# Mutating a minibinder against RlpA

On the endolytic peptidoglycan transglycosylase RlpA from Pseudomonadota, this 90-residue minibinder covers a patch of strands and loops mixing aromatic rings, charged side chains and exposed backbone, plus part of an N-terminal helix.

Target sequence: MISGARLALFALAAAACVTASGVEARSAVRAQAGVASWYGPGFHGRTTANGERFNTHALTAAHRTLPFGTKVRVTNNSNGRSVVVRINDRGPYAGGRVIDLSNASARSIGLSGLAKVSLARM

Starting binder: MWEEIARMVERELAKTEEGKRILEEAFEEAKKMGNSIAAYVIPALEKLADAGFSKEFKLRLVDEALRKIKRSPSSIRDLLEIKRKIEEAQ

This is the structural model for those sequences.
Amino acid sequence: MISGARLALFALAAAACVTASGVEARSAVRAQAGVASWYGPGFHGRTTANGERFNTHALTAAHRTLPFGTKVRVTNNSNGRSVVVRINDRGPYAGGRVIDLSNASARSIGLSGLAKVSLARM
Amino acid sequence: MWEEIARMVERELAKTEEGKRILEEAFEEAKKMGNSIAAYVIPALEKLADAGFSKEFKLRLVDEALRKIKRSPSSIRDLLEIKRKIEEAQ
Repeated sequence: MISGARLALFALAAAACVTASGVEARSAVRAQAGVASWYGPGFHGRTTANGERFNTHALTAAHRTLPFGTKVRVTNNSNGRSVVVRINDRGPYAGGRVIDLSNASARSIGLSGLAKVSLARM
Repeated sequence: MWEEIARMVERELAKTEEGKRILEEAFEEAKKMGNSIAAYVIPALEKLADAGFSKEFKLRLVDEALRKIKRSPSSIRDLLEIKRKIEEAQ
């Protein structure tokens, strides 16, 4: 029983699909803009990827690659409002999104669903 | 349990030339990603949701991922949305 085989076979479960994801991930790291969403209800108290408890009222976010603890200014491109969040979670990995915001973070910039945002690492 | 489900998926896909090609592409993609199981599994399941496998097979895989991935609300949200998409199909 080996971890590499499990990873390969879960990737094979995606095998009905094409392999463009690698290019997107590298482009997202270089790009400072993309689609953001928020966690939705029901996640308060769940453990994030860095091991802390998700606090729906804290200014935190999920990002695929930025180090935990990184501060990022997130600007909602439709209204110009911004918030600074601390990265404490991994993802999002679906839907072509670059960042998932806590509920408080999303509310502070008027994000209620999906929105285009600009990211600036602080 | 991952290993048995993974073997079943591999065996099923290897039945056709298209499946074999998909297997090779997915394997090369997995090698590039590296880190957490969620980073591999979730993109895989998102693509699988649109594939020509049975709804029952797709849901079995998503449910297994939900049993294994207990951290990261962003990852759990992604899995739940993929499950809902599969449930609503046909």

All structures and binding effects here come from computation, not experiment. Each trial mutates the parent, the best design so far. Target residues are labelled as such; all others are the binder's.

## Trial 1: P43M

Does P43M improve or worsen predicted binding?

Result: It improves it, and P43M is carried forward.

In helix 3, proline rests against target Y93, which methionine only grazes. The binder shifts, bringing F27 against target R6 and F10, and A30 against target F10. Removing a proline may relax the helix.

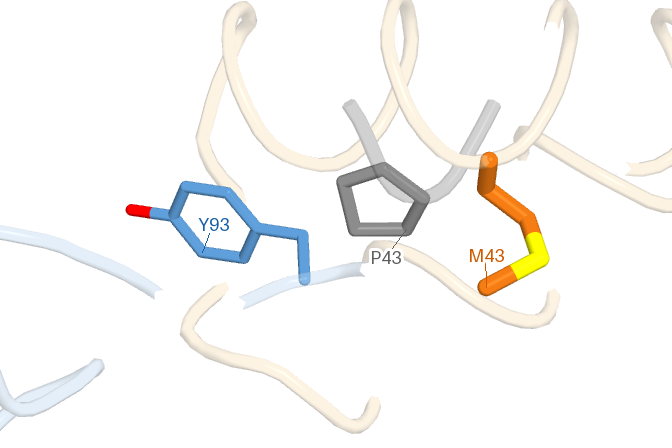
P43M beside target Y93, with the old side chain gray, the new one orange and the target blue. The close-ups each come from a single predicted structure, whose polar contacts are dashed; only those that persist from model to model count as bonds in the text.

## Trial 2: D78I

What's the verdict on D78I?

Result: Unfavorable, with far weaker predicted binding.

D78, in helix 5, hydrogen-bonds to the backbone of target Y93 and A94 and forms a salt bridge with target R97. Isoleucine can do neither, which may explain why the variant cannot be placed reliably.

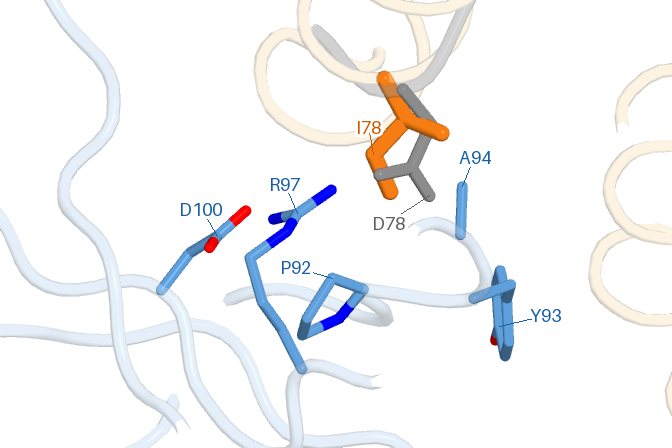
D78I overlaid on the parent's pose, near target Y93, A94 and R97.

## Trial 3: S36F and S74Y

Is the S36F, S74Y variant predicted to bind more poorly than the parent?

Result: Yes, far more poorly.

S74, in helix 5, hydrogen-bonds to target D100 and, through its backbone, target D89. Tyrosine instead leans on target D89, R90 and Y93, and the binder shifts. Loop residue 36 loses its light touch on target F10 and Y93. Crowding at 74 is plausible, but neither mutation is isolated.

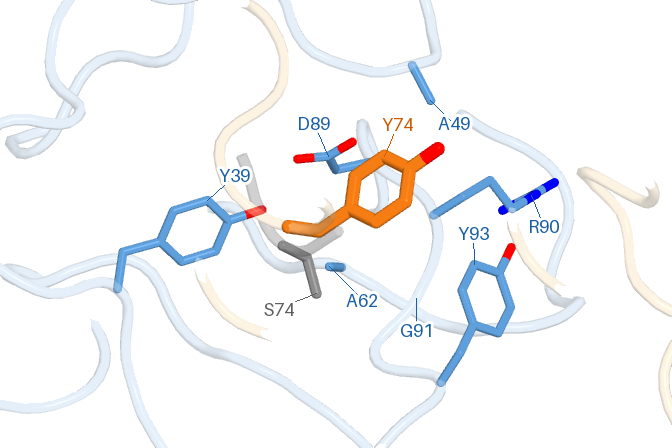
S74Y among target Y39, D89, R90 and Y93.

## Trial 4: S72F

After S72F, is the binder expected to attach better?

Result: No, less well.

This loop position keeps its backbone hydrogen bond with target T47, but trades bonds to target D89 and the target R90 backbone for packing against target A49. The hydroxyl seems worth more than the ring.

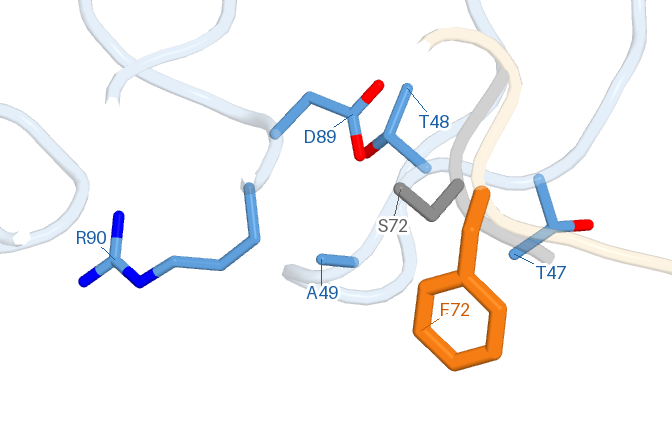
S72F near target T47, A49, D89 and R90.

## Trial 5: F27E and E81M

Do F27E and E81M help or hurt predicted binding?

Result: They help, and both join P43M in the parent.

In helix 2, F27 lies against target R6, L9 and F10, whereas glutamate only brushes that helix. In helix 5, M81 replaces a salt bridge to target R97 with packing. Elsewhere, S74 gains contact with target G91 and R77 bonds to the target Y39 backbone, while A30 and I37 leave target F10. Neither mutation can be credited alone.

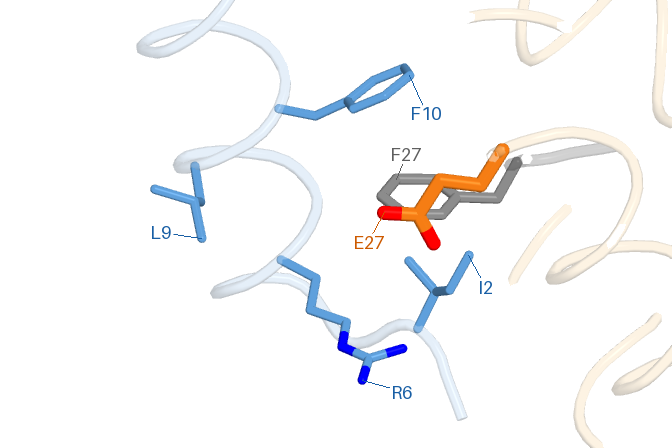
F27E beside target R6, L9 and F10.

## Trial 6: R71F and R77M

How do R71F and R77M fare?

Result: Indifferently, with no real change in predicted binding.

Loop residue 71 keeps touching target T47 and adds target A49. In helix 5, M77 gives up arginine's hydrogen bonds and its salt bridge to target D100, but lies against target W38, Y39 and F43. That packing may compensate.

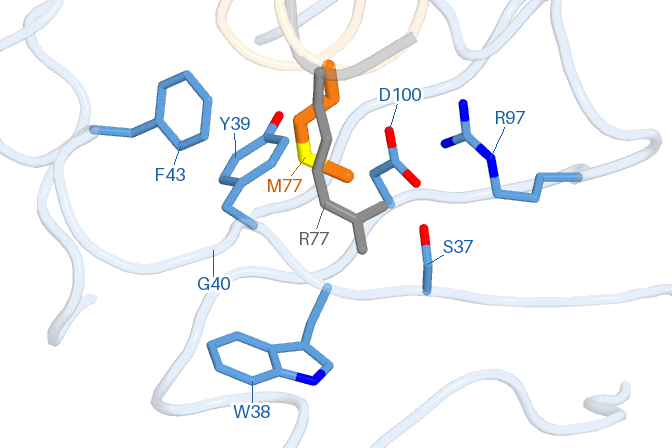
R77M near target W38, Y39, F43 and D100.

## Trial 7: I37V

Does I37V weaken modelled binding?

Result: No, it is comparable.

Shortening this helix 3 side chain removes its contact with target L7, which apparently contributes little.

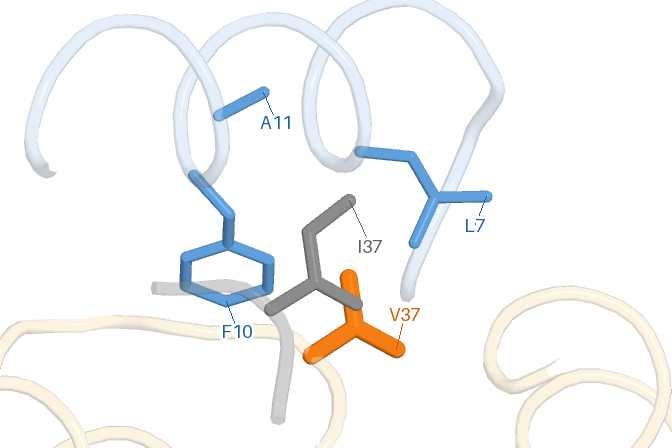
I37V near target L7, F10 and A11.

## Trial 8: N35G and R77M

With N35G and R77M, is attachment predicted to be better?

Result: No, about as before.

Glycine removes loop residue 35's contact with target F10, and M77 again exchanges polar bonds for packing against aromatic rings. Together, these losses seem tolerable.

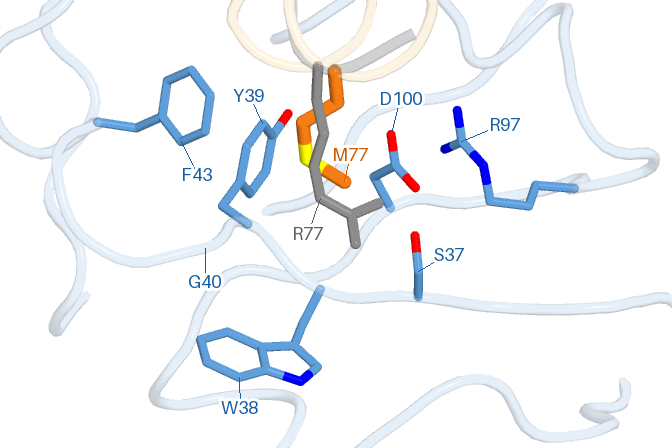
R77M beside target S37, W38, Y39 and F43.

## Trial 9: N35G and R71F

Do N35G and R71F improve or worsen computed binding?

Result: They worsen it greatly.

Residue 35 leaves target F10 and residue 71 leaves target T47. The binder shifts, breaking S72's bond to the target R90 backbone and R77's salt bridge with target D100. Each mutation is tolerated alongside R77M, so the damage appears to depend on the combination.

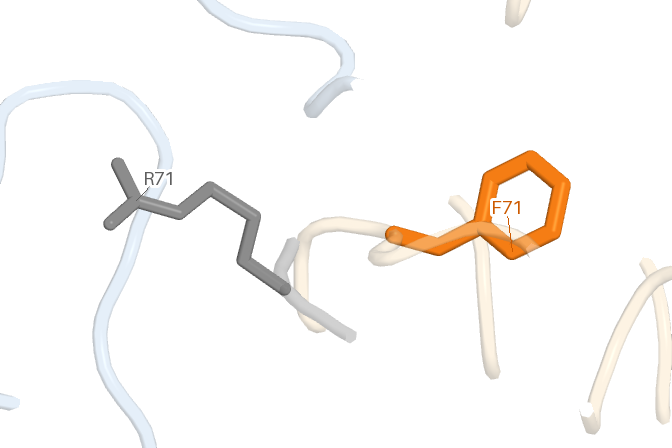
R71F, with the parent overlaid on the new pose and no target residue close enough to draw.

## Trial 10: M33L

What's the verdict on M33L?

Result: Neutral, with predicted binding essentially unchanged.

In helix 2, leucine sits against target R64 and Y93 as methionine does, suggesting that either hydrophobic side chain serves.

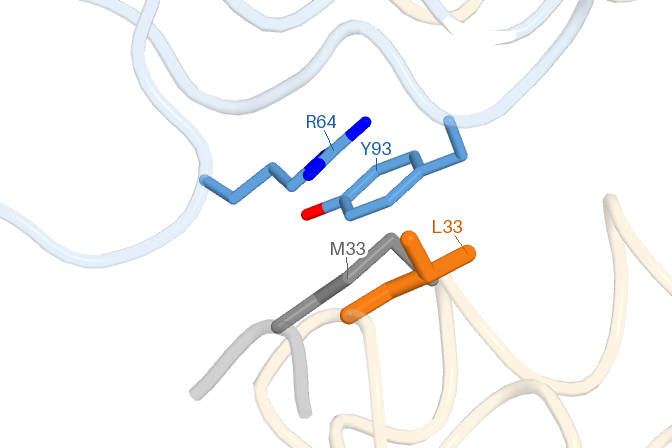
M33L beside target R64 and Y93.

## Trial 11: M33Y and S36A

Is the M33Y, S36A variant expected to bind more poorly?

Result: Yes, it is.

Y33 hydrogen-bonds to target R64 and reaches target T65, but leaves target Y93, as does residue 36. Reduced cover of that ring may be the cost, though either mutation could be responsible.

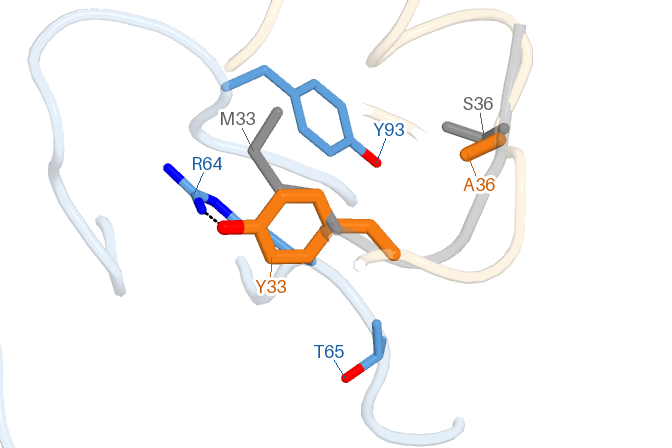
M33Y and S36A near target R64, T65 and Y93.

## Trial 12: K32R and R77M

After K32R and R77M, does the modelled binder attach better?

Result: No, much as before.

Neither lysine nor arginine at 32, in helix 2, makes lasting contact with the target. M77 settles against the same aromatic patch as earlier.

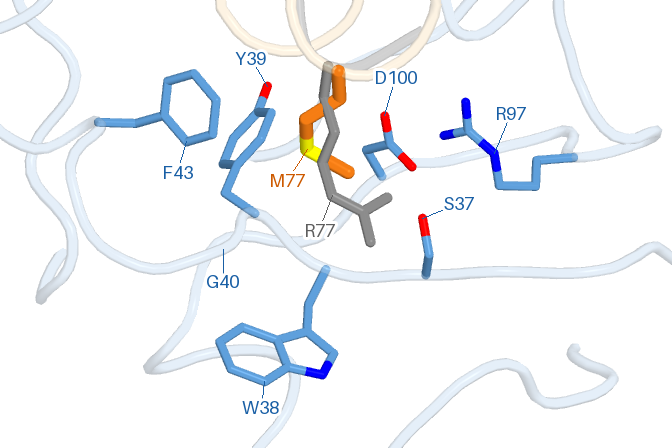
R77M with target W38, Y39, F43 and R97.

## Trial 13: S72H and P73L

Do S72H and P73L raise or lower predicted affinity?

Result: They lower it sharply.

In the parent, S72 bonds to target T47, D89 and R90, while P73 starts helix 5 against target Y39, F43 and T48. The variant finds no dependable binding position. One or both larger side chains probably fit poorly.

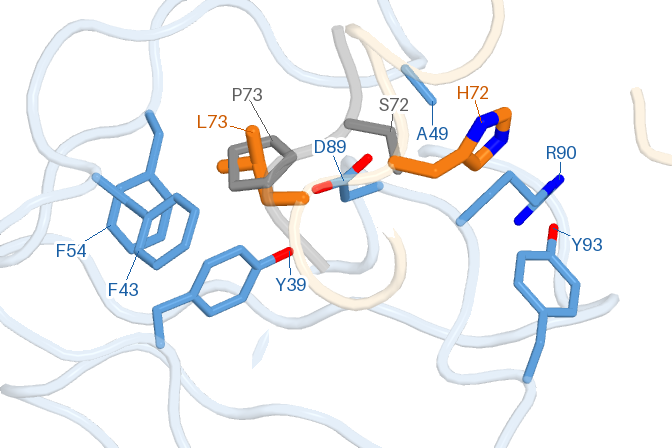
S72H and P73L overlaid on the parent's pose, near target Y39, F43 and D89.

## Trial 14: R77M

What's the verdict on R77M alone?

Result: No real change in predicted binding, so the parent keeps arginine.

R77 hydrogen-bonds to target S37 and the backbone of target W38 and Y39, and pairs with target D100, but sits near the positive target R97. Methionine may break even by shedding that repulsion while still packing against the aromatic patch.

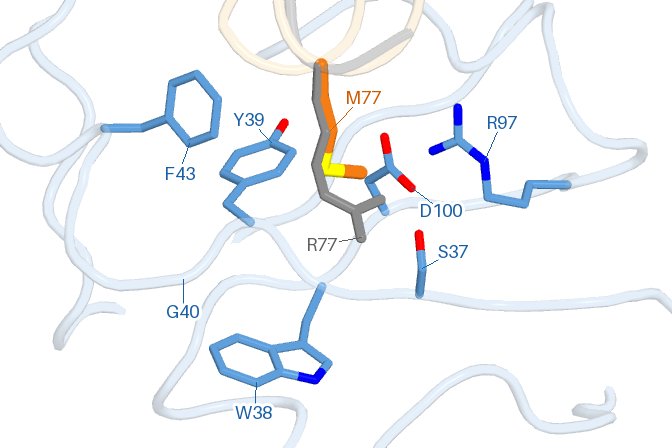
R77M among target S37, Y39, R97 and D100.

## Trial 15: S36M and P73I

Are S36M and P73I predicted to weaken binding?

Result: Yes, severely.

No reliable pose emerges. S36 only skims target Y93, whereas P73 nestles against target Y39, F43 and T48. Losing proline's compact ring is the likelier cause, though it is not tested alone.

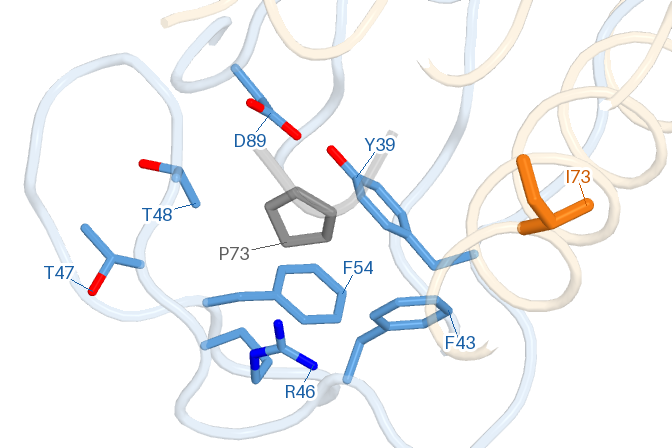
P73I overlaid on the parent's pose, near target Y39, F43 and T48.

## Trial 16: E10D and S36A

With E10D and S36A, is the binder expected to hold on better?

Result: No, less well.

In helix 1, E10 hardly reaches target S3, while D10 forms a salt bridge with target R6. A36 moves from target Y93 to target F10. Despite further new contacts, A38 leaves target Y93 and D78 loses its bond to the target A94 backbone, which may outweigh the gains.

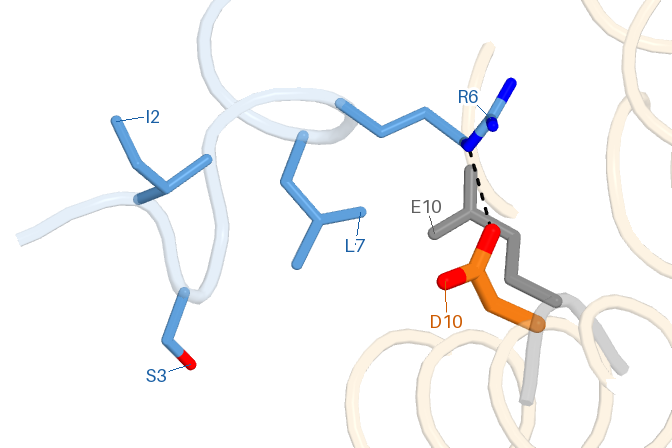
E10D near target S3 and R6.

## Trial 17: A38F and R71K

Do A38F and R71K improve or worsen modelled binding?

Result: They make it far worse.

In helix 3, F38 keeps alanine's contact with target Y93 and adds target A49 and R90. K71 still touches target T47. S74 leaves target G91, but that also happens in neutral trials, so the contacts do not explain this drop.

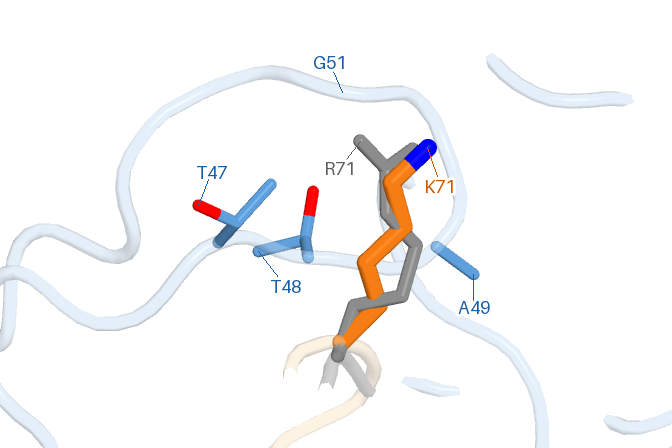
R71K beside target T47, T48 and A49.

## Trial 18: D78M

How does D78M fare?

Result: Unfavorably, with far weaker binding predicted.

As with isoleucine, there is no trustworthy pose. A flexible side chain does not rescue the position, suggesting that what matters is aspartate's bonding to target R97 and the backbone of target Y93 and A94.

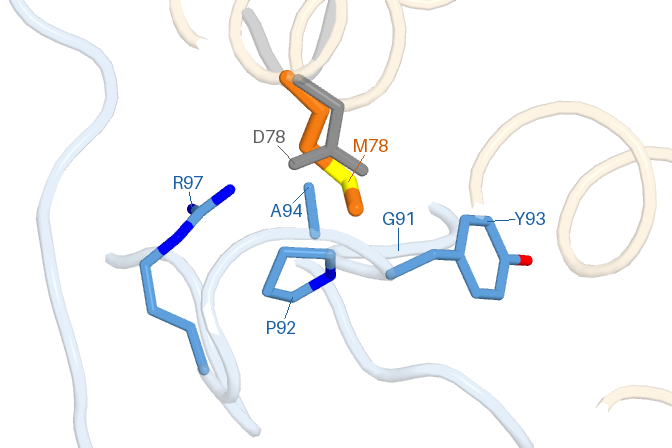
D78M overlaid on the parent's pose, near target Y93, A94 and R97.

## The final design

The best design comes from trial 5. It carries F27E, P43M and E81M, and is predicted to bind far better than the start.

Final binder: MWEEIARMVERELAKTEEGKRILEEAEEEAKKMGNSIAAYVIMALEKLADAGFSKEFKLRLVDEALRKIKRSPSSIRDLLMIKRKIEEAQ

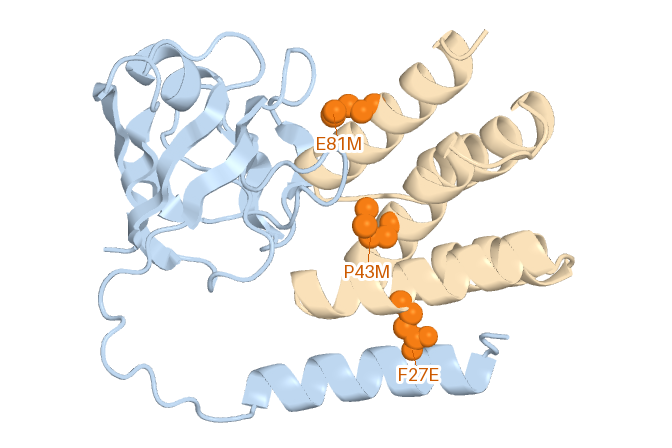
The final complex, with the target pale blue, the binder pale orange and the mutated side chains as orange spheres.

## What this target wants

The predictions favor an interface carried by helix 5 and the loop before it. The clearest preferences are aspartate at 78, facing target R97 and nearby backbone, and serine at 72, bonding to target D89. Paired mutations also point to proline at 73, against target Y39 and F43, and a small polar residue at 74.

Position 77 accepts arginine or methionine, and position 33 methionine or leucine. Methionine is favored over proline at 43, as is the pairing of E27 with M81. Contacts with the target's N-terminal helix look more dispensable.

The predictions argue against hydrophobic replacements at 78, bulky residues at 72 to 74, and the pairs N35G with R71F and A38F with R71K. Every variant altering S36 also loses ground, though always with a second mutation, so serine is the cautious choice there.